# Shaping a nanobody interface on an antitoxin domain

The target is an antitoxin Xre/MbcA/ParS-like toxin-binding domain-containing protein from Eubacteriales, and the sequence used may be just one domain of it.

Target sequence: MDMLEFFLNEYEEEAWNRFASCFEDVNIQINGVPQEIVNVIFNILGDNTGYDWLHKSLHKFDGKSAIELLKTKKGEKALKAFIMRLPN

The site combines helical residues, including A15, R18, F19, C22, N43, I44, M84 and R85, with loop residues such as F23, L86, P87 and N88. The binder is a 119-residue nanobody, numbered sequentially rather than by an antibody scheme.

Starting binder: QVKLQESGGGLVQPGESLTLSCAVSVRISSITMVGWYRQAPGKQREMVASIFSNGFTLYLDSVKGRFTVSRDNTKNTVKLQMNSLKPEDTAIYYCNALRRGSGRYEKYWGQGTQVTVSS

The two are predicted to dock like this:
Amino acid sequence: MDMLEFFLNEYEEEAWNRFASCFEDVNIQINGVPQEIVNVIFNILGDNTGYDWLHKSLHKFDGKSAIELLKTKKGEKALKAFIMRLPN
Amino acid sequence: QVKLQESGGGLVQPGESLTLSCAVSVRISSITMVGWYRQAPGKQREMVASIFSNGFTLYLDSVKGRFTVSRDNTKNTVKLQMNSLKPEDTAIYYCNALRRGSGRYEKYWGQGTQVTVSS
Repeated sequence: MDMLEFFLNEYEEEAWNRFASCFEDVNIQINGVPQEIVNVIFNILGDNTGYDWLHKSLHKFDGKSAIELLKTKKGEKALKAFIMRLPN
Repeated sequence: QVKLQESGGGLVQPGESLTLSCAVSVRISSITMVGWYRQAPGKQREMVASIFSNGFTLYLDSVKGRFTVSRDNTKNTVKLQMNSLKPEDTAIYYCNALRRGSGRYEKYWGQGTQVTVSS
């Protein structure tokens, strides 16, 4: 099964919006990354680890990074579904 | 420091129910998310169910409709009601909490409780 298509099918916009609303604005902007994703990742991981995570090759996505996934709307939706399901 | 204590695990037959409880050592209203994770032998740990401070819940697809996560702010506990249990649900179940610290969020884990569903 293609993991991008799996997470894309798992994506629900209202679920993401409610999940993301639990995280405060970190007032840091990263080019190419929606602020709601920055807020979630930086609040969970911290600034340095969050930066690294966004550029990290993701095993589940054939080595694509979060930033690479964010180049398309399908990739963004799949990434959001993946973030909500992180075991960390 | 937040301490989490799981209870309620055990041995049951397929189709039976169990209720897991996670006691939280601080006011649970200060906790952004409490989640239940599980790990079977030889497998990666996976999220089973989570409940957030705003009442939002998430579930693993394979447990939707069978498991229910809830908060009891008065008793400072989070419960996982597990119905229609299957052998595939056999795992160590861990309570996890995400709490806002002084700067960023902090993660805490319990020691786990064993759930065994024998065929």

All structures and changes in binding described here are predictions, not measurements.

Initially, the binder's CDR2 lies against target A15, R18, F19, C22 and M84, while CDR3 reaches target F23, E24, N43 and N88. Framework Y37 hydrogen-bonds to the backbone of target L86. Each trial mutates the best design so far, called the incumbent, and is compared with it.

## Trial 1: R99Y/R104K/K107F

The CDR3 mutations R99Y/R104K/K107F are predicted to improve binding. Binder K107 lies against target N88 and hydrogen-bonds to its backbone, whereas F107 packs against target L86 and P87, a nonpolar surface suited to an aromatic ring. Position 99 makes no lasting contact before or after, and position 104 only grazes the target.

The pose also shifts: binder Y37, M47 and L58 engage target R85, while CDR2 gives up some packing. F107 is a plausible contributor, but the mutations are not tested separately. This variant becomes the incumbent.

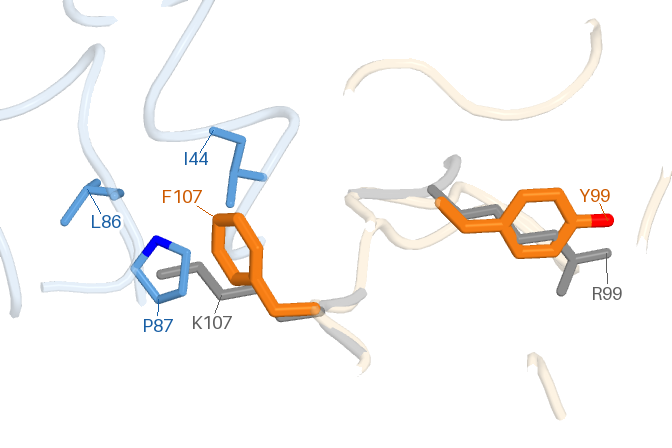
K107F and R99Y with target I44, L86 and P87, the old binder laid onto the new pose, showing old side chains in gray, new ones in orange and target residues in blue. Here and below, any dashes link polar atoms that lie close in one sampled model; the description keeps to bonds found in a majority of the models.

## Trial 2: M33K

With M33K in CDR1, predicted affinity is essentially unchanged. The methionine only brushes target L86, while the lysine hydrogen-bonds to that residue's backbone, and binder Y37 gains packing against target P87. A new hydrogen bond need not pay for taking a charged group out of water. The incumbent stays.

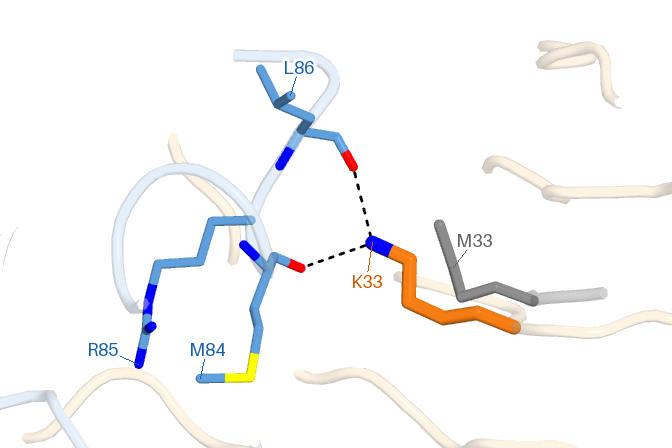
M33K with target M84, R85 and L86.

## Trial 3: T57P

T57P in CDR2 is expected to enhance affinity greatly. Neither threonine nor proline makes a lasting contact with the target. Elsewhere, binder T32, M33 and F52 gain packing against target F23, F19 and R18, respectively, while binder N96 loses its contact with target P87. Proline restricts the backbone, so it may hold CDR2 in a shape that seats its neighbors better. The mutation is carried forward.

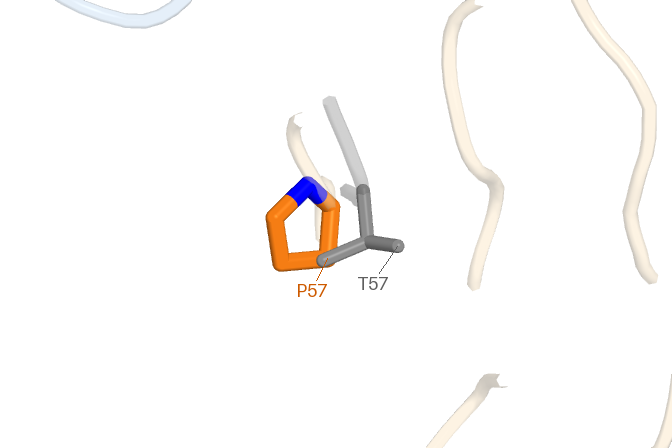
T57P, with no target residue close enough to be drawn.

## Trial 4: L58F

For L58F in CDR2, the predicted effect is strongly negative. The leucine packs against target M84 and R85, but the variant cannot be placed reliably on the target. A larger, rigid ring may fit this space poorly despite being hydrophobic. L58 is retained.

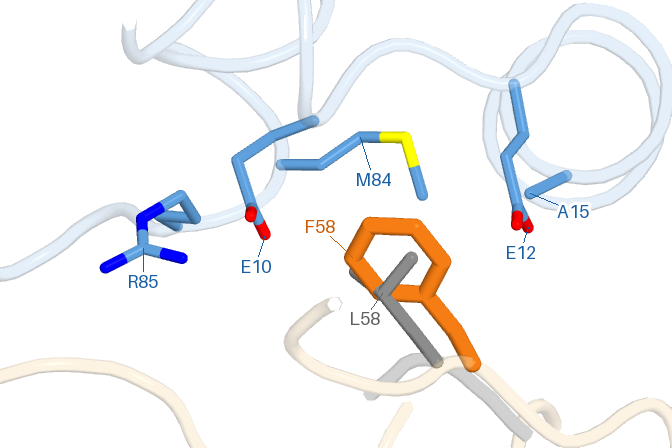
L58F with target E10, E12, A15, M84 and R85.

## Trial 5: R100V

R100V in CDR3 is predicted to impair binding severely. The arginine forms a salt bridge with target E24, and valine has neither the reach nor the charge to replace it. That loss is a possible cause, although the variant's binding geometry is too uncertain to confirm it. R100 stays.

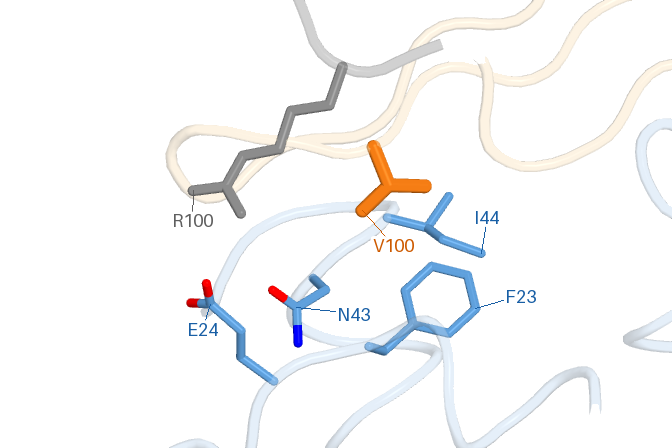
R100V laid onto the earlier design's pose, with target F23, E24, N43 and I44.

## Trial 6: F107D

With F107D, predicted affinity is much lower. The phenylalanine packs against target I44, L86 and P87, whereas aspartate touches and hydrogen-bonds to target N88. The pose shifts, and binder Y37 loses its bond to the target R85 backbone while F52 and N54 lose contacts with target R18. A polar contact appears to be a poor exchange for covering the hydrophobic patch, and the mutation is discarded.

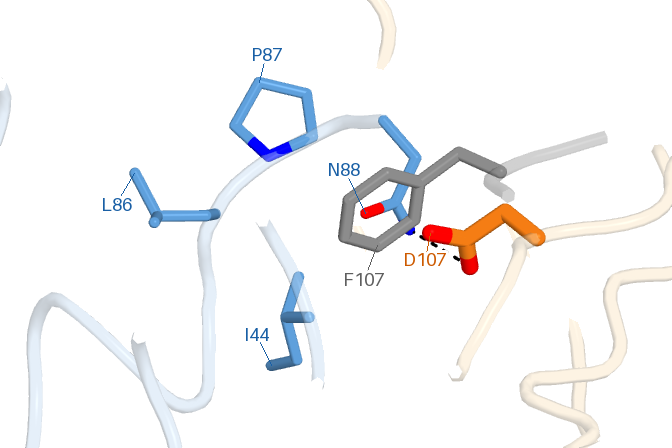
F107D with target I44, L86, P87 and N88.

## Trial 7: F107L

F107L is expected to reduce affinity sharply. No dependable model of the complex emerges, so the leucine's contacts are unknown. Hydrophobicity alone seems insufficient: spanning target I44, L86 and P87 may take the broad, flat face of a ring. The incumbent keeps F107.

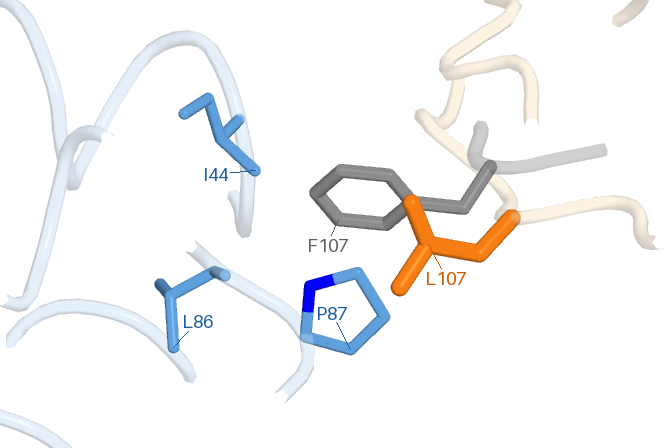
F107L with target I44, L86 and P87.

## Trial 8: M33K

M33K, now made alongside P57, is predicted to improve binding greatly. In this background the methionine packs against target F19. Lysine preserves that packing, presumably through its hydrocarbon stem, and adds a hydrogen bond to the target L86 backbone. Binder N96 also regains contact with target P87.

The same mutation was neutral in trial 2, before T57P. The proline may position residue 33 so that both its stem and its tip are useful, which is a reason to revisit mutations after an interface changes. This variant becomes the incumbent.

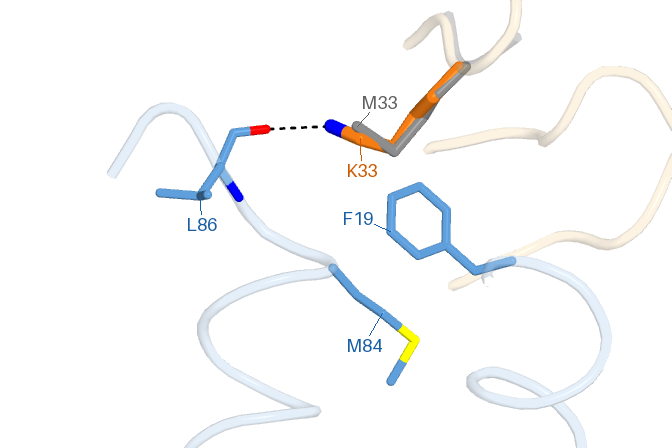
M33K with target F19, M84 and L86.

## Trial 9: F107A

The predicted effect of F107A is large and negative. Alanine still touches target P87 but no longer reaches I44 or L86. Binder K33, N54 and L60 also lose contacts with target F19, R18 and F6, respectively, suggesting that the ring steadies the wider interface. F107 is retained.

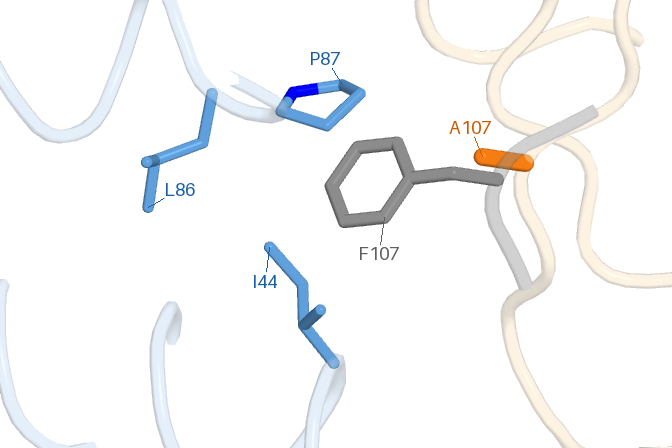
F107A with target I44, L86 and P87.

## Trial 10: S53F/L58D/F107W

Together, S53F/L58D/F107W give a much lower predicted affinity. In CDR2, F53 packs against target C22, which serine only grazes, and D58 trades leucine's packing for a salt bridge with target R85. W107 keeps the phenylalanine's partners, reaches target L45 and hydrogen-bonds to the target L86 backbone.

Against these gains, binder K33 loses target F19, and F52 and N54 lose contacts with target R18. Attractive local interactions may come at the expense of the overall fit, though no single mutation can be blamed. The incumbent stands.

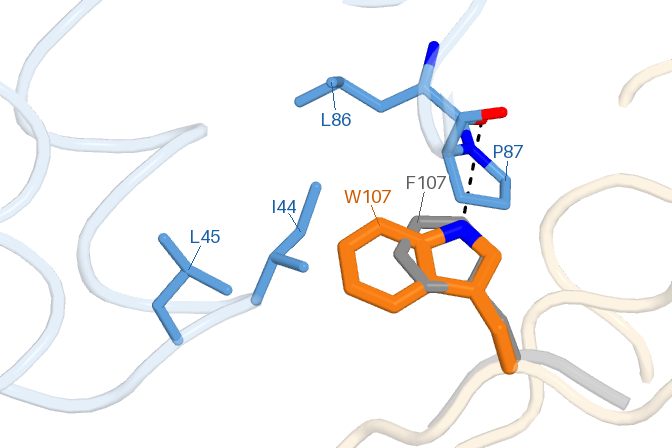
F107W with target I44, L45, L86 and P87.

## Trial 11: K33M/L58F/F107Y

K33M/L58F/F107Y is predicted to impair binding substantially. M33 keeps target F19 but cannot hydrogen-bond to the L86 backbone, and F58 packs against target M84 but not R85. Y107 covers the same patch as phenylalanine. Trials 4 and 8 already disfavor F58 and M33, so the result says little about tyrosine. None of these mutations is kept.

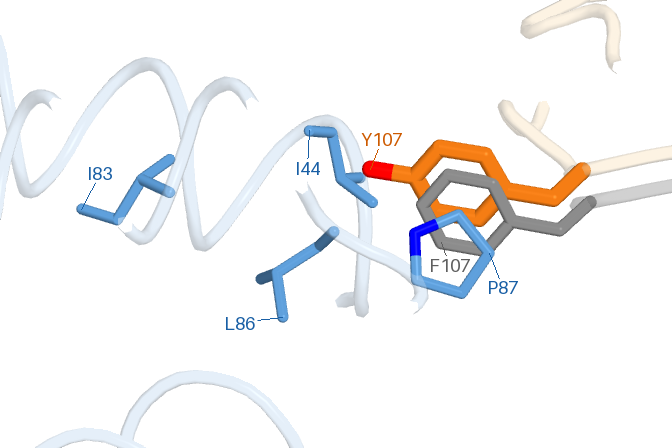
F107Y with target I44, I83, L86 and P87.

## Trial 12: F107K

F107K, which restores the starting residue, is expected to reduce affinity greatly. The variant has no well-defined placement on the target. A flexible, charged lysine is probably a poor substitute for the ring against target I44, L86 and P87. F107 stays.

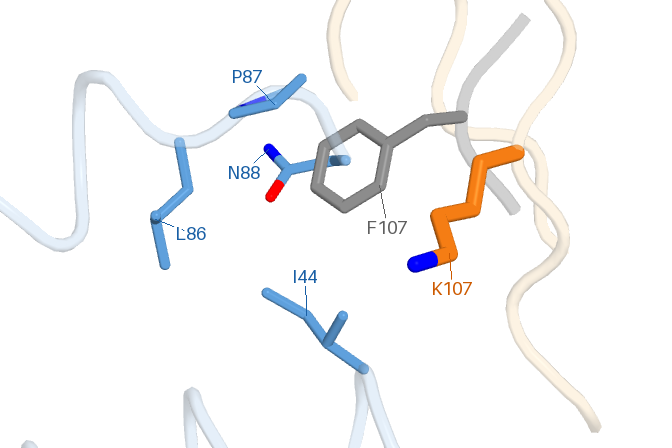
F107K with target I44, L86, P87 and N88.

## Trial 13: S53G

For S53G, the predicted effect is neutral. Glycine gives up the serine's glancing contact with target C22, while neighboring binder F52 gains packing against target A15. The serine side chain appears to contribute little, and the incumbent is unchanged.

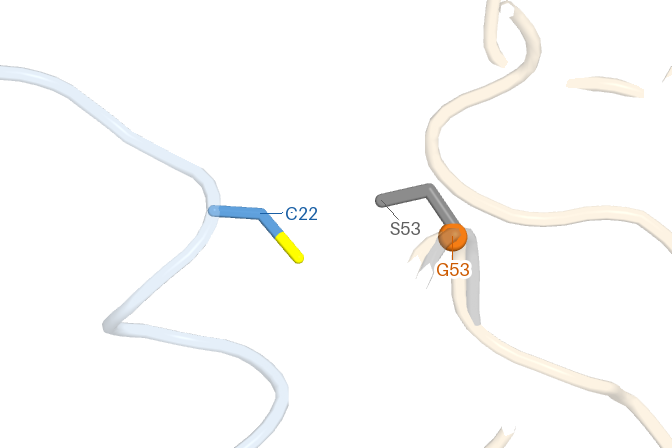
S53G with target C22.

## Trial 14: T32H/Y59E/Y105W

With T32H/Y59E/Y105W, predicted affinity is far lower. In CDR1, H32 keeps threonine's packing against target C22 and F23 and adds packing and a hydrogen bond at target F19. Position 59 in CDR2 remains marginal, near target E10 and R85. In CDR3, W105 keeps target F23 and N43 but exchanges I44 for C22.

Binder N54 also loses its hydrogen bonds to target R18, and binder L98 loses target I44. The bulkier residues may disturb the fit, but their effects cannot be separated here. The variant is set aside.

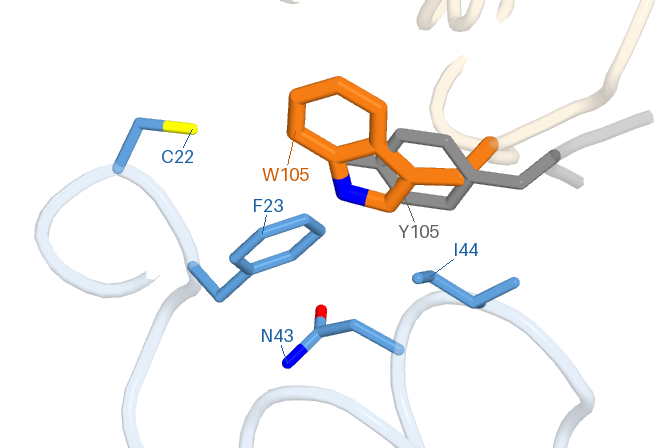
Y105W with target C22, F23, N43 and I44.

## Trial 15: S53K/R100K/K104R

S53K/R100K/K104R leaves predicted affinity about the same. Position 53 still just grazes target C22, and position 104 has no lasting contact either way. In this incumbent, R100 merely brushes target N43, and K100 makes no steady contact.

The salt bridge to target E24 therefore seems dispensable here. Since valine fared badly in trial 5, length or positive charge may matter more at position 100 than that particular pairing. The incumbent remains.

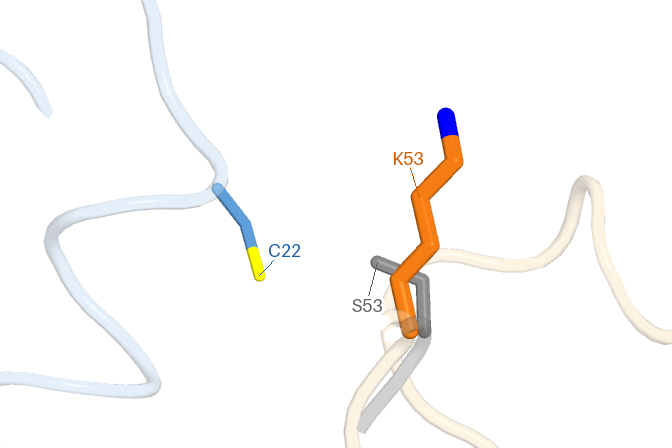
S53K with target C22.

## Trial 16: N54T/F56N/F107I

The combination N54T/F56N/F107I has a strongly negative predicted effect. In the incumbent, N54 hydrogen-bonds to target R18 through both backbone and side chain, F56 packs against target E14, A15 and R18, and F107 covers its hydrophobic patch. The variant yields no trustworthy arrangement. Altering these well-engaged positions together obscures which matters most, and all are left as they were.

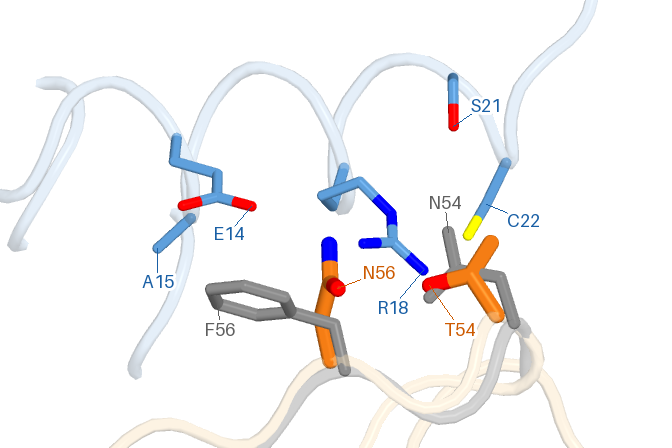
F56N and N54T laid onto the earlier design's pose, with target E14, A15, R18, S21 and C22.

## Trial 17: T32L/Y105S/F107Y

T32L/Y105S/F107Y is expected to reduce affinity. L32 keeps target F23 but loses C22. S105 hydrogen-bonds to the backbone at target N43 and I44 and still touches I44, but lacks tyrosine's packing against F23 and N43. Y107 retains the ring contacts and adds a hydrogen bond to the target L86 backbone. The new bonds may not make up for the lost packing, although no mutation is isolated. The incumbent is kept.

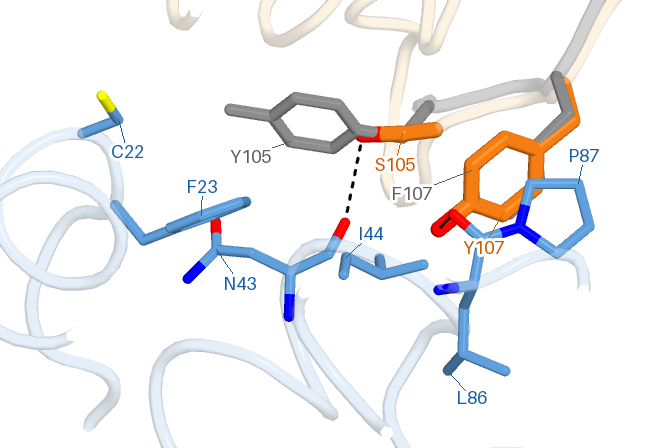
Y105S and F107Y with target C22, F23, N43, I44, L86 and P87.

## Trial 18: Y105W

Y105W alone is predicted to impair binding severely. Tryptophan keeps target F23 and N43 but, as in trial 14, loses I44. Gains elsewhere, including a salt bridge between binder R100 and target E24, do not compensate. Tyrosine's shape appears better suited to this surface, so Y105 stays.

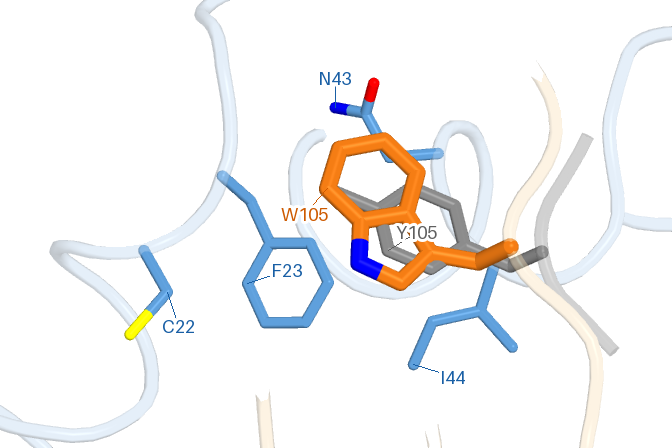
Y105W with target C22, F23, N43 and I44.

## Trial 19: F52I

With F52I in CDR2, predicted affinity is much lower. The phenylalanine packs against target R18 and F19, while the variant's placement is unresolved. A branched aliphatic side chain probably cannot reproduce the ring's fit against the arginine and the neighboring aromatic. F52 is retained.

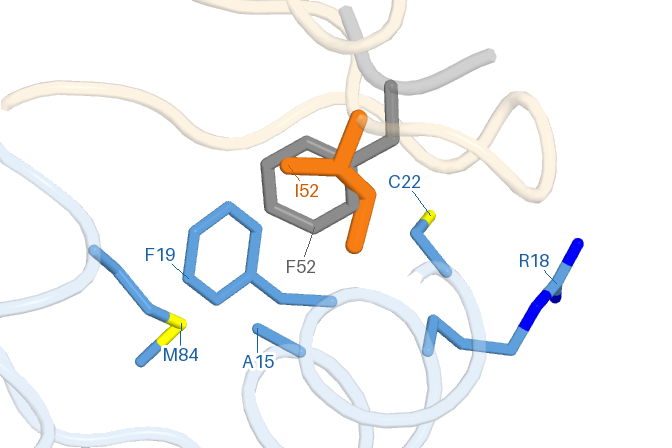
F52I laid onto the earlier design's pose, with target A15, R18, F19, C22 and M84.

## The resulting design

The best design is the variant from trial 8, carrying M33K/T57P/R99Y/R104K/K107F. Its predicted affinity is much higher than that of the starting binder, and its interface is modelled with confidence.

Final binder: QVKLQESGGGLVQPGESLTLSCAVSVRISSITKVGWYRQAPGKQREMVASIFSNGFPLYLDSVKGRFTVSRDNTKNTVKLQMNSLKPEDTAIYYCNALYRGSGKYEFYWGQGTQVTVSS

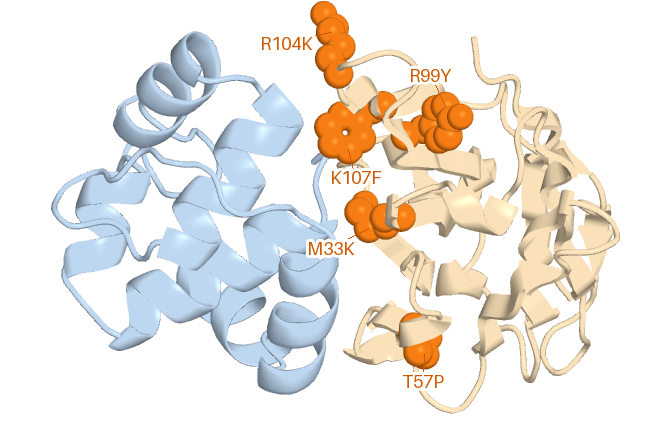
The final complex, with the target in pale blue, the binder in pale orange and side chains that differ from the start as orange spheres.

## What this target wants from a binder

The predictions favor well-fitted aromatic side chains: binder F107 on target I44, L86 and P87, Y105 on target F23, N43 and I44, and F52 on target R18 and F19. They also favor leucine at 58 against target M84 and R85, proline at 57 and, with that proline, lysine at 33 to link target F19 with the L86 backbone.

Binder N54 and F56 engage the helix around target R18, and Y37 bonds to the backbone of target R85 and L86, though none is tested alone. Positions 53 and 104 appear more tolerant, and position 100 seems to accept either long, basic residue.

The predictions argue against small, aliphatic or charged residues at 107, isoleucine at 52, phenylalanine at 58, valine at 100 and tryptophan at 105. Tyrosine and tryptophan at 107 appear only in unfavorable combinations, so their own effects remain uncertain. Throughout, an added hydrogen bond or salt bridge is most promising when the surrounding packing is preserved.